# An antibody Fv against the helical surface of FliJ

A tyrosine on a helix, with alanine and leucine close by and charged side chains around them, is the most distinctive residue of this site on the flagellar protein FliJ from Aquibacillus. The binder is an antibody Fv. All structures and binding effects described here are computed, and none has been measured.

Target sequence: MAAIHSYHKILTVREREKNVAQSAYSQSVESFEKIANQLYELLKQKEAMEENYQVQLCGNGTVSTLLSHSDYLLRLKAQIALLEKKVNKARTEMNGKQEELTEAHKEVKKIEKLMEQKRQYDLTIKWKQEANLMDETSVLQFINRKDR

Starting Fv: VH: QVQLVQSGAEVKKPGSSVKVSCKASGGTYDILHIGWVRQAPGQGLEWVGSVIITRGEINYARKFQGRVTITADKSSNIAYMELTSLRFEDTAVYYCARLSLSLQTRGLPGFYFYIRVWGQGTTVTVSS VL: QSALTQPPSASGSPGQSVTISCTGTYNDIGRYDAVSWYQQHAGKVPKLMIFEVSRRASGVPDRFSGSKSGNTASLTVSGLQAEDEADYYCSSYDHKLKTFVFGGGTKLTVL

Predicted starting complex, target first:
């Protein structure tokens, strides 16, 4: 009884720690998604420009137009490279928060397992006590019948 | 932590149309990309199309072009899929799905999508 | 139009390992690490298990692993358990066609 009460207090603390880790992870996911969306937009622009460049090569593109497209593509690739670094940094932070959440979840599970083990032990002791009382009652009933 | 809730089951006659809704909740969205996947009884998963609600960008699977219309209400974060000229073989569970962006930043840079969150599904039965 | 090819069924005994293949093309599997795997128990909605070829979704046991070689992706379930009995679908995003592609599904039976 006292040990179960102590486990409940510990479980409450571990669940609060898990909730804090969950919130931090959720915030890191949102931050990652914002940076990821910026890179996604640049990658889409690059695809569109590459398609247009091929059309210009096969069609009525002038040398001036082709040079402008090529220059823009070079600048876009440089922007993509910079943003890739930011995405990788955000991904690393998100993965770190996910590890912290996983560890917090494991700590909750450890306490839940200890509580279940204690509950099963207490039930076993209770059943032994009930079995002893039944045995003692049966002996008294047998003795009383023999005496008549 | 995105949740998707779809409209209820529908029974329709051949030649009619059905419009299924999908409400996204439980977060803030810079890009909200909702896809539609159907599954006929005993069959596999089949892509229908998608909308990026926050941008109005729509894509349809070739099989469904001409019969499907995907729309969205940005203010309420609801996507709709309407399928017209219904046939018996359109009987299926229709799922909405939140598409999550994945970025490849090593090797060949690129983007692609995967489904992290599924709606509960909407059963559409076409019978006479 | 392009579909990913999966075996229609697979089976194993508890504790064994089972590998489910998913074969496509360069544009849907080979070019990018875009393969995902979904588990669907009978009558339930699909659930993401693996994304980016080999990354496990949150809450997925580490006995589920993914890989690819060339245009073939693989899902391996080690230490097979009864609750793993389900349909498994691979998918990828075909960047050229800008569309999702699914495999036909594999019914995994636990003997």
């Amino acid at each position: 009884m006292a040990a179960i009460h102590s486990y409940h207090k510990i479980l409450t603390v571990r669940e609060r720690e898990k909730n804090v880790a969950q919130s931090a992870y959720s915030q890191s996911v949102e931050s990652f998604e914002k940076i990821a969306n910026q890179l996604y937009e640049l990658l889409k622009q690059k695809e569109a420009m590459e398609e247009n460049y091929q059309v210009q090569l096969c069609g009525n593109g002038t040398v001036s137009t082709l040079l402008s497209h090529s220059d823009y593509l070079l600048r876009l690739k440089a922007q993509i490279a910079l943003l890739e670094k930011k995405v990788n940094k955000a991904r690393t932070e998100m993965n770190g928060k996910q590890e912290e959440l996983t560890e917090a979840h494991k700590e909750v599970k450890k306490i839940e397992k200890l509580m279940e083990q204690k509950r099963q032990y207490d039930l076993t002791i209770k059943w032994k006590q009930e079995a002893n009382l039944m045995d003692e009652t049966s002996v008294l009933q047998f003795i009383n019948r023999k005496d008549r | 932590q995105v949740q998707l809730v779809q409209s209820g089951a529908e029974v329709k006659k051949p030649g009619s149309s059905v419009k299924v809704s999908c409400k996204a909740s439980g977060g803030t969205y810079d890009i909200l990309h909702i896809g539609w996947v159907r599954q006929a009884p005993g069959q596999g998963l089949e892509w229908v199309g998608s909308v990026i609600i926050t941008r109005g960008e729509i894509n349809y699977a070739r099989k469904f072009q001409g019969r499907v219309t995907i729309t969205a209400d940005k203010s309420s974060n609801i996507a709709y899929m309407e399928l017209t000229s219904l046939r018996f073989e359109d009987t299926a569970v229709y799922y909405c799905a939140r598409l999550s962006l994945s970025l490849q930043t090593r090797g060949l840079p690129g983007f692609y999508f995967y489904i992290r969150v599924w709606g509960q599904g909407t059963t559409v039965t076409v019978s006479s | 139009q392009s579909a990913l090819t999966q075996p229609p069924s697979a089976s194993g005994s508890p504790g064994q390992s089972v590998t489910i293949s998913c074969t496509g093309t360069y544009n849907d599997i080979g070019r990018y690490d875009a393969v995902s795997w979904y588990q669907q128990h009978a009558g339930k909605v699909p659930k993401l298990m693996i994304f980016e070829v080999s990354r496990r979704a949150s809450g997925v046991p580490d006995r589920f692993s993914g890989s690819k070689s060339g245009n073939t992706a693989s899902l391996t379930v080690s230490g097979l358990q009864a609750e793993d009995e389900a349909d498994y679908y691979c998918s990828s995003y075909d960047h050229k066609l800008k569309t999702f592609v699914f495999g036909g599904g594999t019914k995994l039976t636990v003997l």

Numbering runs sequentially along each chain shown, without an antibody scheme. Binder residues are labelled VH or VL, and unlabelled residues belong to FliJ. Each mutant is made from, and compared with, the best design so far, called the parent sequence.

The tyrosine is Tyr40, and in the starting model VH Leu101, VH Phe111 and VH Phe113 of CDR-H3 gather against it. The same loop reaches a second helical stretch at Glu84, Val87, Asn88 and Arg91. CDR-H1 meets Asn37, CDR-H2 pairs with the charges of Glu41 and Lys44, and VL contacts Glu47 and Asn95.

Mutant 1. VH T28Y/F111Q/F113V is a poorer predicted binder than the starting Fv. In the parent sequence, VH Thr28 of CDR-H1 only grazes Glu30, VH Phe111 lies against Tyr40, Leu43, Lys44 and Glu47, and VH Phe113 also touches Tyr40. The mutant cannot be placed reliably on the target, so its contacts are unknown. Losing the aromatic rings beside Tyr40 is a plausible cause, but the three mutations are not separated here.

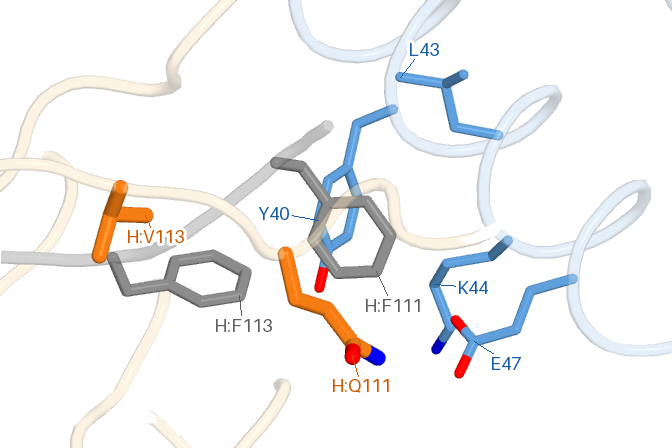
VH F111Q/F113V near Tyr40, Leu43, Lys44 and Glu47, with old side chains in gray, new ones in orange and target residues in blue. Only one of the repeated predictions is pictured each time, with dashes for its possible hydrogen bonds; the text counts only contacts that most of the models share.

Mutant 2. With VH T105W, predicted binding is reduced. VH Thr105 in CDR-H3 rests against Glu84 and Val87 and hydrogen-bonds to Asn88 and Arg91. No dependable bound structure emerges for the tryptophan, whose indole is probably too bulky for a position so close to the helix.

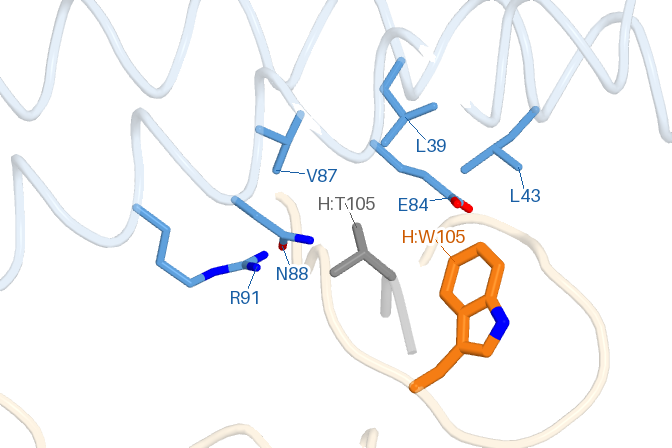
VH T105W laid onto the parent's pose, among Glu84, Val87, Asn88 and Arg91.

Mutant 3. VH F111V on its own is expected to hurt. The phenylalanine spans a patch from Tyr40 and Leu43 to Lys44 and Glu47, and with valine the binding mode becomes uncertain. Valine is also nonpolar, which suggests that this position needs the reach or flat face of a ring as well as hydrophobicity.

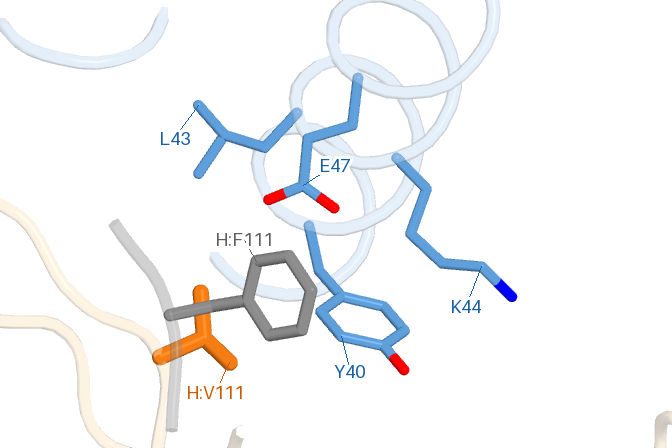
VH F111V beside Tyr40, Leu43, Lys44 and Glu47.

Mutant 4. The combination VH D30Q/T105H/F111Q is disfavored by the calculation. It replaces VH Asp30 of CDR-H1, a hydrogen-bond partner of Asn37, along with the threonine facing Asn88 and Arg91 and the ring next to Tyr40. The model is too uncertain to show new contacts. Both CDR-H3 positions are sensitive to other single mutations, so either could contribute, and the effect of VH D30Q is unknown.

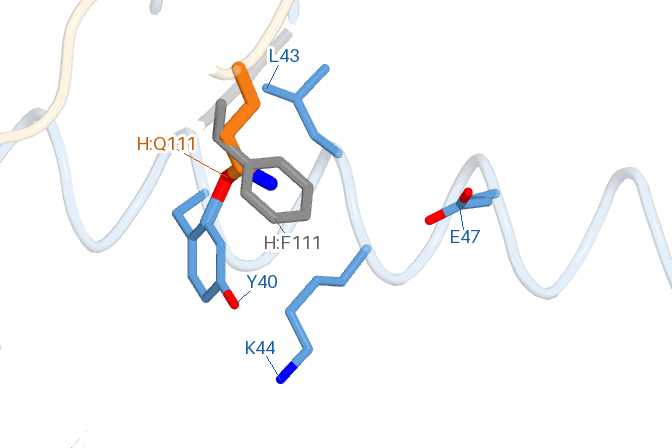
VH F111Q with Tyr40, Leu43, Lys44 and Glu47.

Mutant 5. VH I31F/F111R together with VL K98H is computed to be unfavorable. In the parent sequence, VH Ile31 of CDR-H1 leans on Asn37 and VL Lys98 of CDR-L3 forms a salt bridge with Glu47. The mutant has no trustworthy pose. A mostly neutral histidine would probably weaken that bridge, and arginine at VH 111 would exchange the ring on Tyr40 and Leu43 for a positive charge near Lys44.

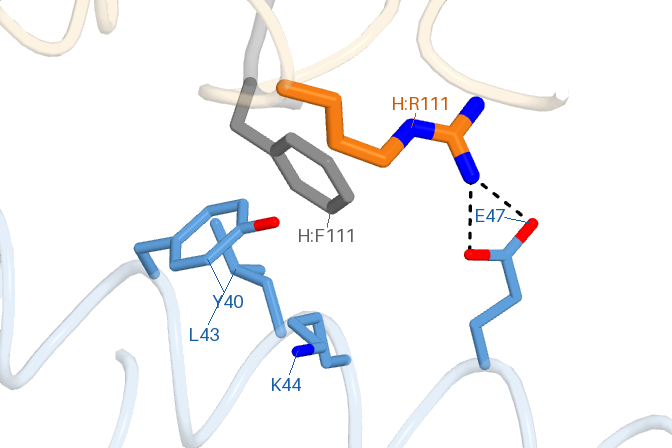
VH F111R near Tyr40, Leu43, Lys44 and Glu47.

Mutant 6. Predicted binding is reduced for VH R55W/F113L. VH Arg55 in CDR-H2 forms a salt bridge with Glu41, which tryptophan cannot make, and leucine at VH 113 offers Tyr40 a smaller, nonaromatic surface. Either loss could matter, and without a well-defined complex the two cannot be told apart.

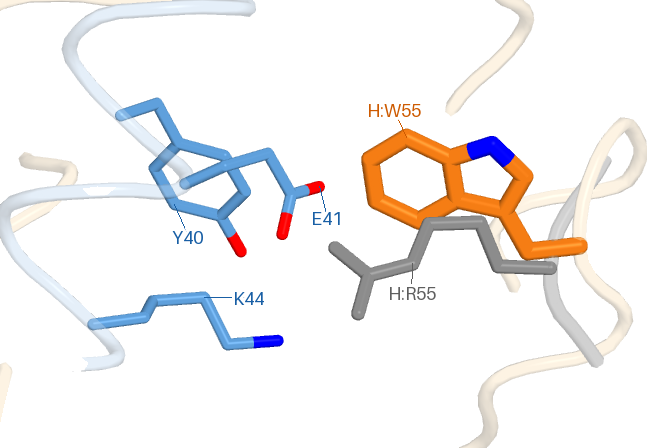
VH R55W superimposed on the parent's pose, with Tyr40, Glu41 and Lys44.

Mutant 7. VH L101F/F111V makes a poorer predicted binder. VH Leu101 fits against Ala36 and Tyr40 in the parent sequence, and where a phenylalanine would sit is unresolved. Because VH F111V is unfavorable alone, this mutant says little about a larger residue at VH 101, except that it does not rescue the valine.

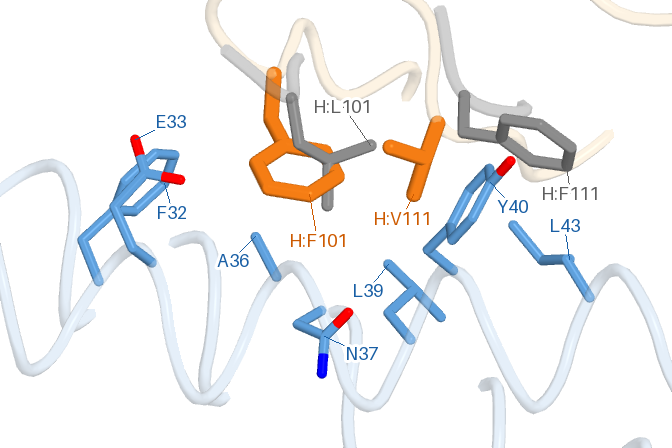
VH L101F/F111V along the helix bearing Ala36, Asn37, Leu39, Tyr40 and Leu43.

Mutant 8. VH T105V/F111Y leaves predicted binding essentially unchanged. VH Val105 touches Glu84 and Asn88 but gives up the Val87 contact and the threonine's hydrogen bonds. VH Tyr111 keeps the phenylalanine's packing and adds a hydrogen bond to Glu47. Both mutations roughly preserve shape, which may be why they are tolerated, although a gain could also be masking a loss. The starting Fv remains the parent sequence.

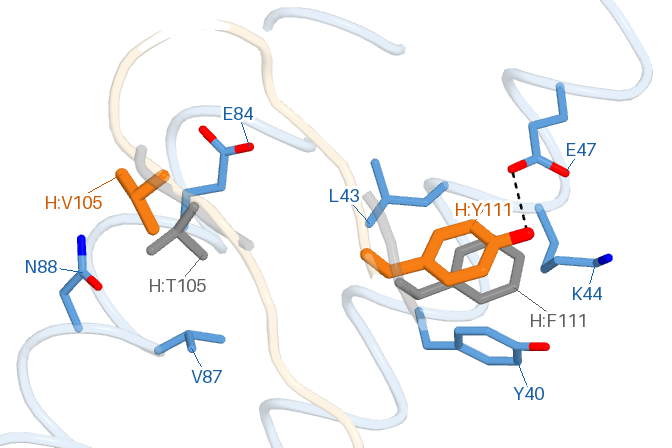
VH T105V/F111Y with Tyr40, Leu43, Lys44, Glu47, Glu84, Val87 and Asn88.

Mutant 9. The single mutation VH T105Y is expected to hurt. Tyrosine retains a hydroxyl, but carries it far from where threonine meets Asn88 and Arg91, and the mutant finds no convincing placement. Taken with the tryptophan result, this points to limited room at VH 105.

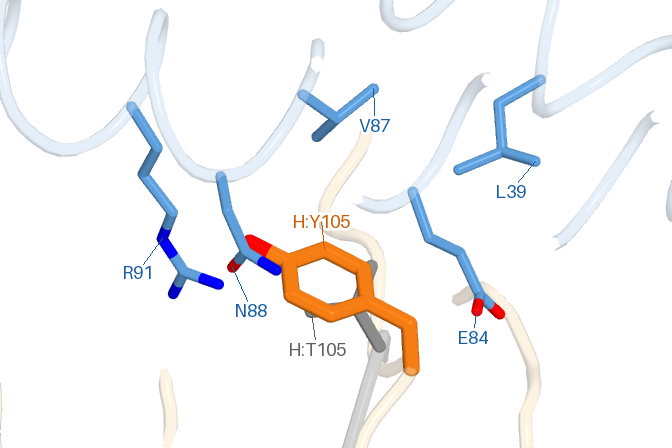
VH T105Y near Leu39, Glu84, Val87, Asn88 and Arg91.

Mutant 10. VH I31L/R55W with VL K98H is disfavored by the calculation. The mutations reshape the side chain against Asn37 and remove the salt-bridge partners of Glu41 and Glu47, and no reliable contacts can be read from the result. Lost charge pairing is a reasonable explanation, though none of these mutations is tested alone.

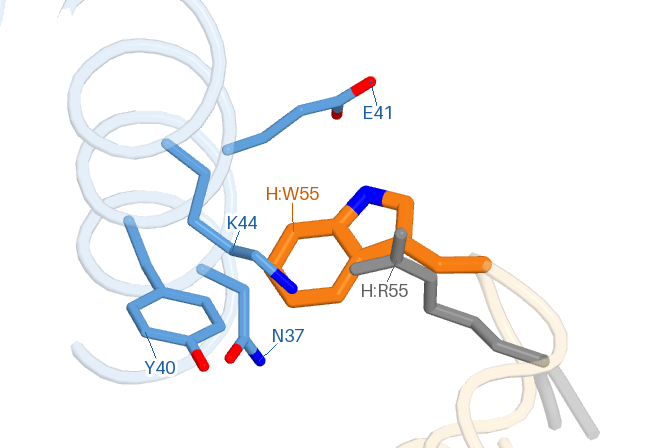
VH R55W with Asn37, Tyr40, Glu41 and Lys44.

Mutant 11. With VL R55F, predicted binding is improved. VL Arg55 in CDR-L2 hydrogen-bonds to Asn95 but holds its positive charge close to Arg91. The phenylalanine instead lies against Arg91, Met94 and Asn95, so the benefit probably comes from replacing repulsion with nonpolar packing. The Fv also shifts on the target. VH Glu57 gains a hydrogen bond to Tyr40, VH Tyr114 gains one to Glu33, and VH Arg116 comes against Glu33, while VH Leu103 leaves Ala36 and Val87 and VH Phe111 leaves Glu47. This mutant becomes the parent sequence.

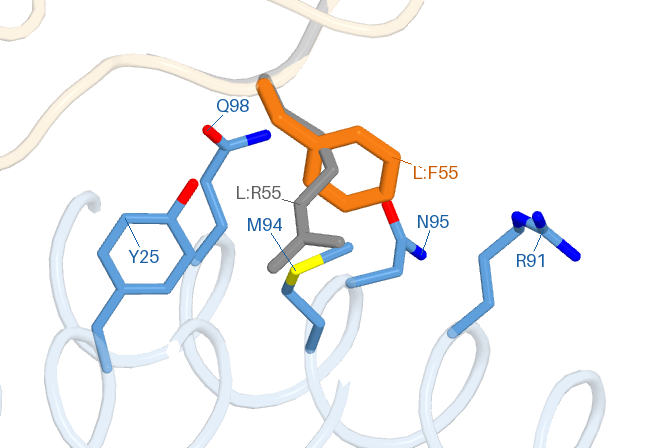
VL R55F, with the old binder laid onto the new pose, near Tyr25, Arg91, Met94, Asn95 and Gln98.

Mutant 12. VH R55Y/F111V is a far poorer predicted binder than the new parent sequence. There, VH Arg55 bridges to Glu41 and rests against Lys44, while VH Phe111 covers Tyr40 and Leu43. The mutant cannot be positioned with any certainty. Valine at VH 111 is already unfavorable in the starting Fv, and losing the salt bridge may add to the cost.

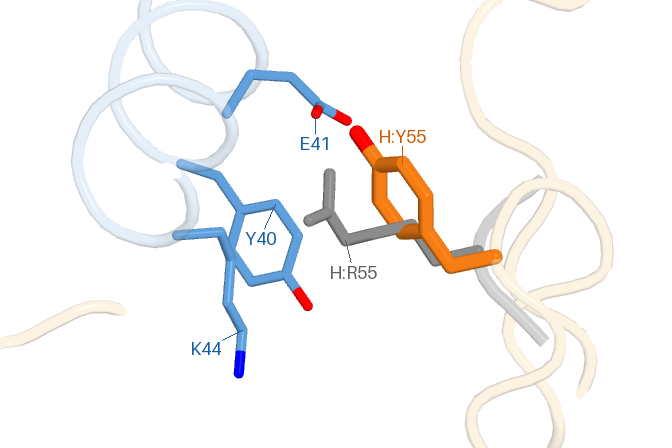
VH R55Y overlaid on the parent's pose, beside Tyr40, Glu41 and Lys44.

Mutant 13. VH L103I/T105I is favored by the calculation. In the parent sequence, VH Leu103 of CDR-H3 touches Leu39 and Leu43. Isoleucine contacts Ala36, Leu39 and Tyr40 instead, and keeps the backbone hydrogen bond to Arg91. Since the shift in pose, VH Thr105 only rests against Glu84, as its replacement does, so the hydroxyl appears dispensable. Elsewhere, VH Arg116 loses its packing against Glu33. A better fit of VH 103 to the nonpolar patch may explain the gain, but neither mutation is isolated. Both are carried forward.

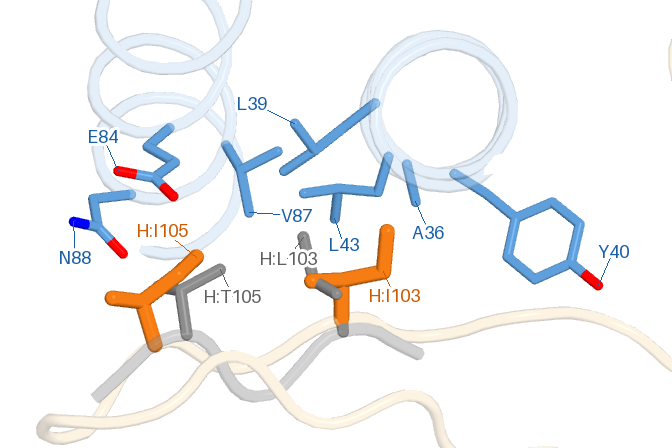
VH L103I/T105I among Ala36, Leu39, Tyr40, Leu43, Glu84, Val87 and Asn88.

Mutant 14. VH L108G/G110Y/F111Y is computed to be favorable. VH Tyr111 stays against Tyr40, gives up Leu43 and forms a hydrogen bond to Lys44. VH 108 and VH 110 make no steady target contact before or after, so the contacts do not explain any part they play, though moving a glycine could alter how CDR-H3 bends. VH Ile105 gains contact with Asn88, while VH Ile31 loses Glu41, VL Glu52 loses Phe32, and VL Lys98 approaches the like charge of Lys44. The credit belongs to the three mutations as a set, and all are kept.

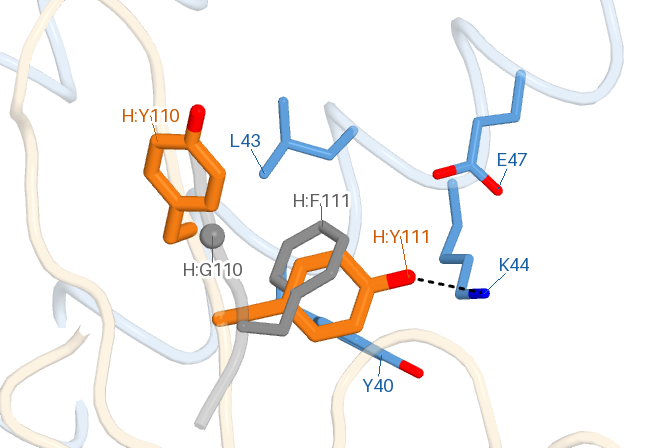
VH G110Y/F111Y with Tyr40, Leu43, Lys44 and Glu47.

Mutant 14 is the best design overall, carrying VH L103I/T105I/L108G/G110Y/F111Y and VL R55F. It is a far better predicted binder than the starting Fv, although its interface is modelled with only moderate confidence.

Final Fv: VH: QVQLVQSGAEVKKPGSSVKVSCKASGGTYDILHIGWVRQAPGQGLEWVGSVIITRGEINYARKFQGRVTITADKSSNIAYMELTSLRFEDTAVYYCARLSLSIQIRGGPYYYFYIRVWGQGTTVTVSS VL: QSALTQPPSASGSPGQSVTISCTGTYNDIGRYDAVSWYQQHAGKVPKLMIFEVSFRASGVPDRFSGSKSGNTASLTVSGLQAEDEADYYCSSYDHKLKTFVFGGGTKLTVL

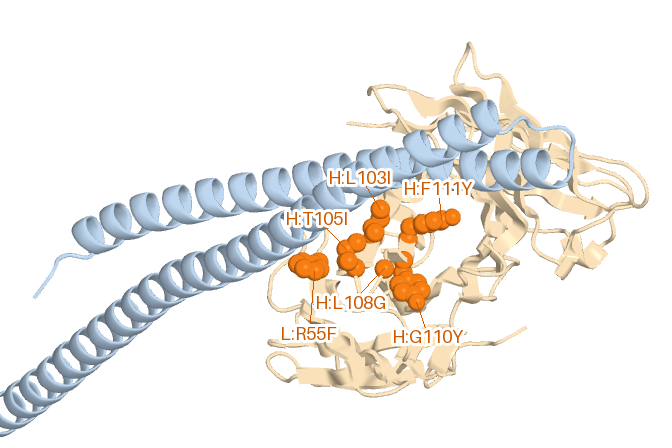
The final complex, with FliJ in pale blue, the Fv in pale orange and the side chains that differ from the start as orange spheres.

On this target, the predictions favor a nonpolar CDR-H3 cluster around Tyr40. Aliphatic side chains at VH 101 and VH 103 cover the adjoining Ala36 and Leu39 patch, while rings at VH 111 and VH 113 meet the tyrosine itself. VH 111 accommodates phenylalanine or tyrosine, and VH 105, facing Glu84 and Asn88, suits a compact, beta-branched residue. The clearest single gain comes from an uncharged aromatic at VL 55, against Met94 and Asn95.

Complementary charges surround this core in the final model: VH Arg55 with Glu41, VH Glu57 with Lys44, VH Arg116 with Glu33 and VL Glu52 with Arg91. VL Phe51 extends the packing to Val29 and Met94, and CDR-L2 adds hydrogen bonds to Tyr25, Ser26, Gln98 and Thr102, though none of these contacts is tested in isolation. The predictions argue against large aromatics at VH 105, valine at VH 111 and a positive charge at VL 55 beside Arg91. On the weaker evidence of combined mutations, they also favor keeping glutamine and arginine out of VH 111, retaining the ring at VH 113, and leaving VH Arg55 paired with Glu41.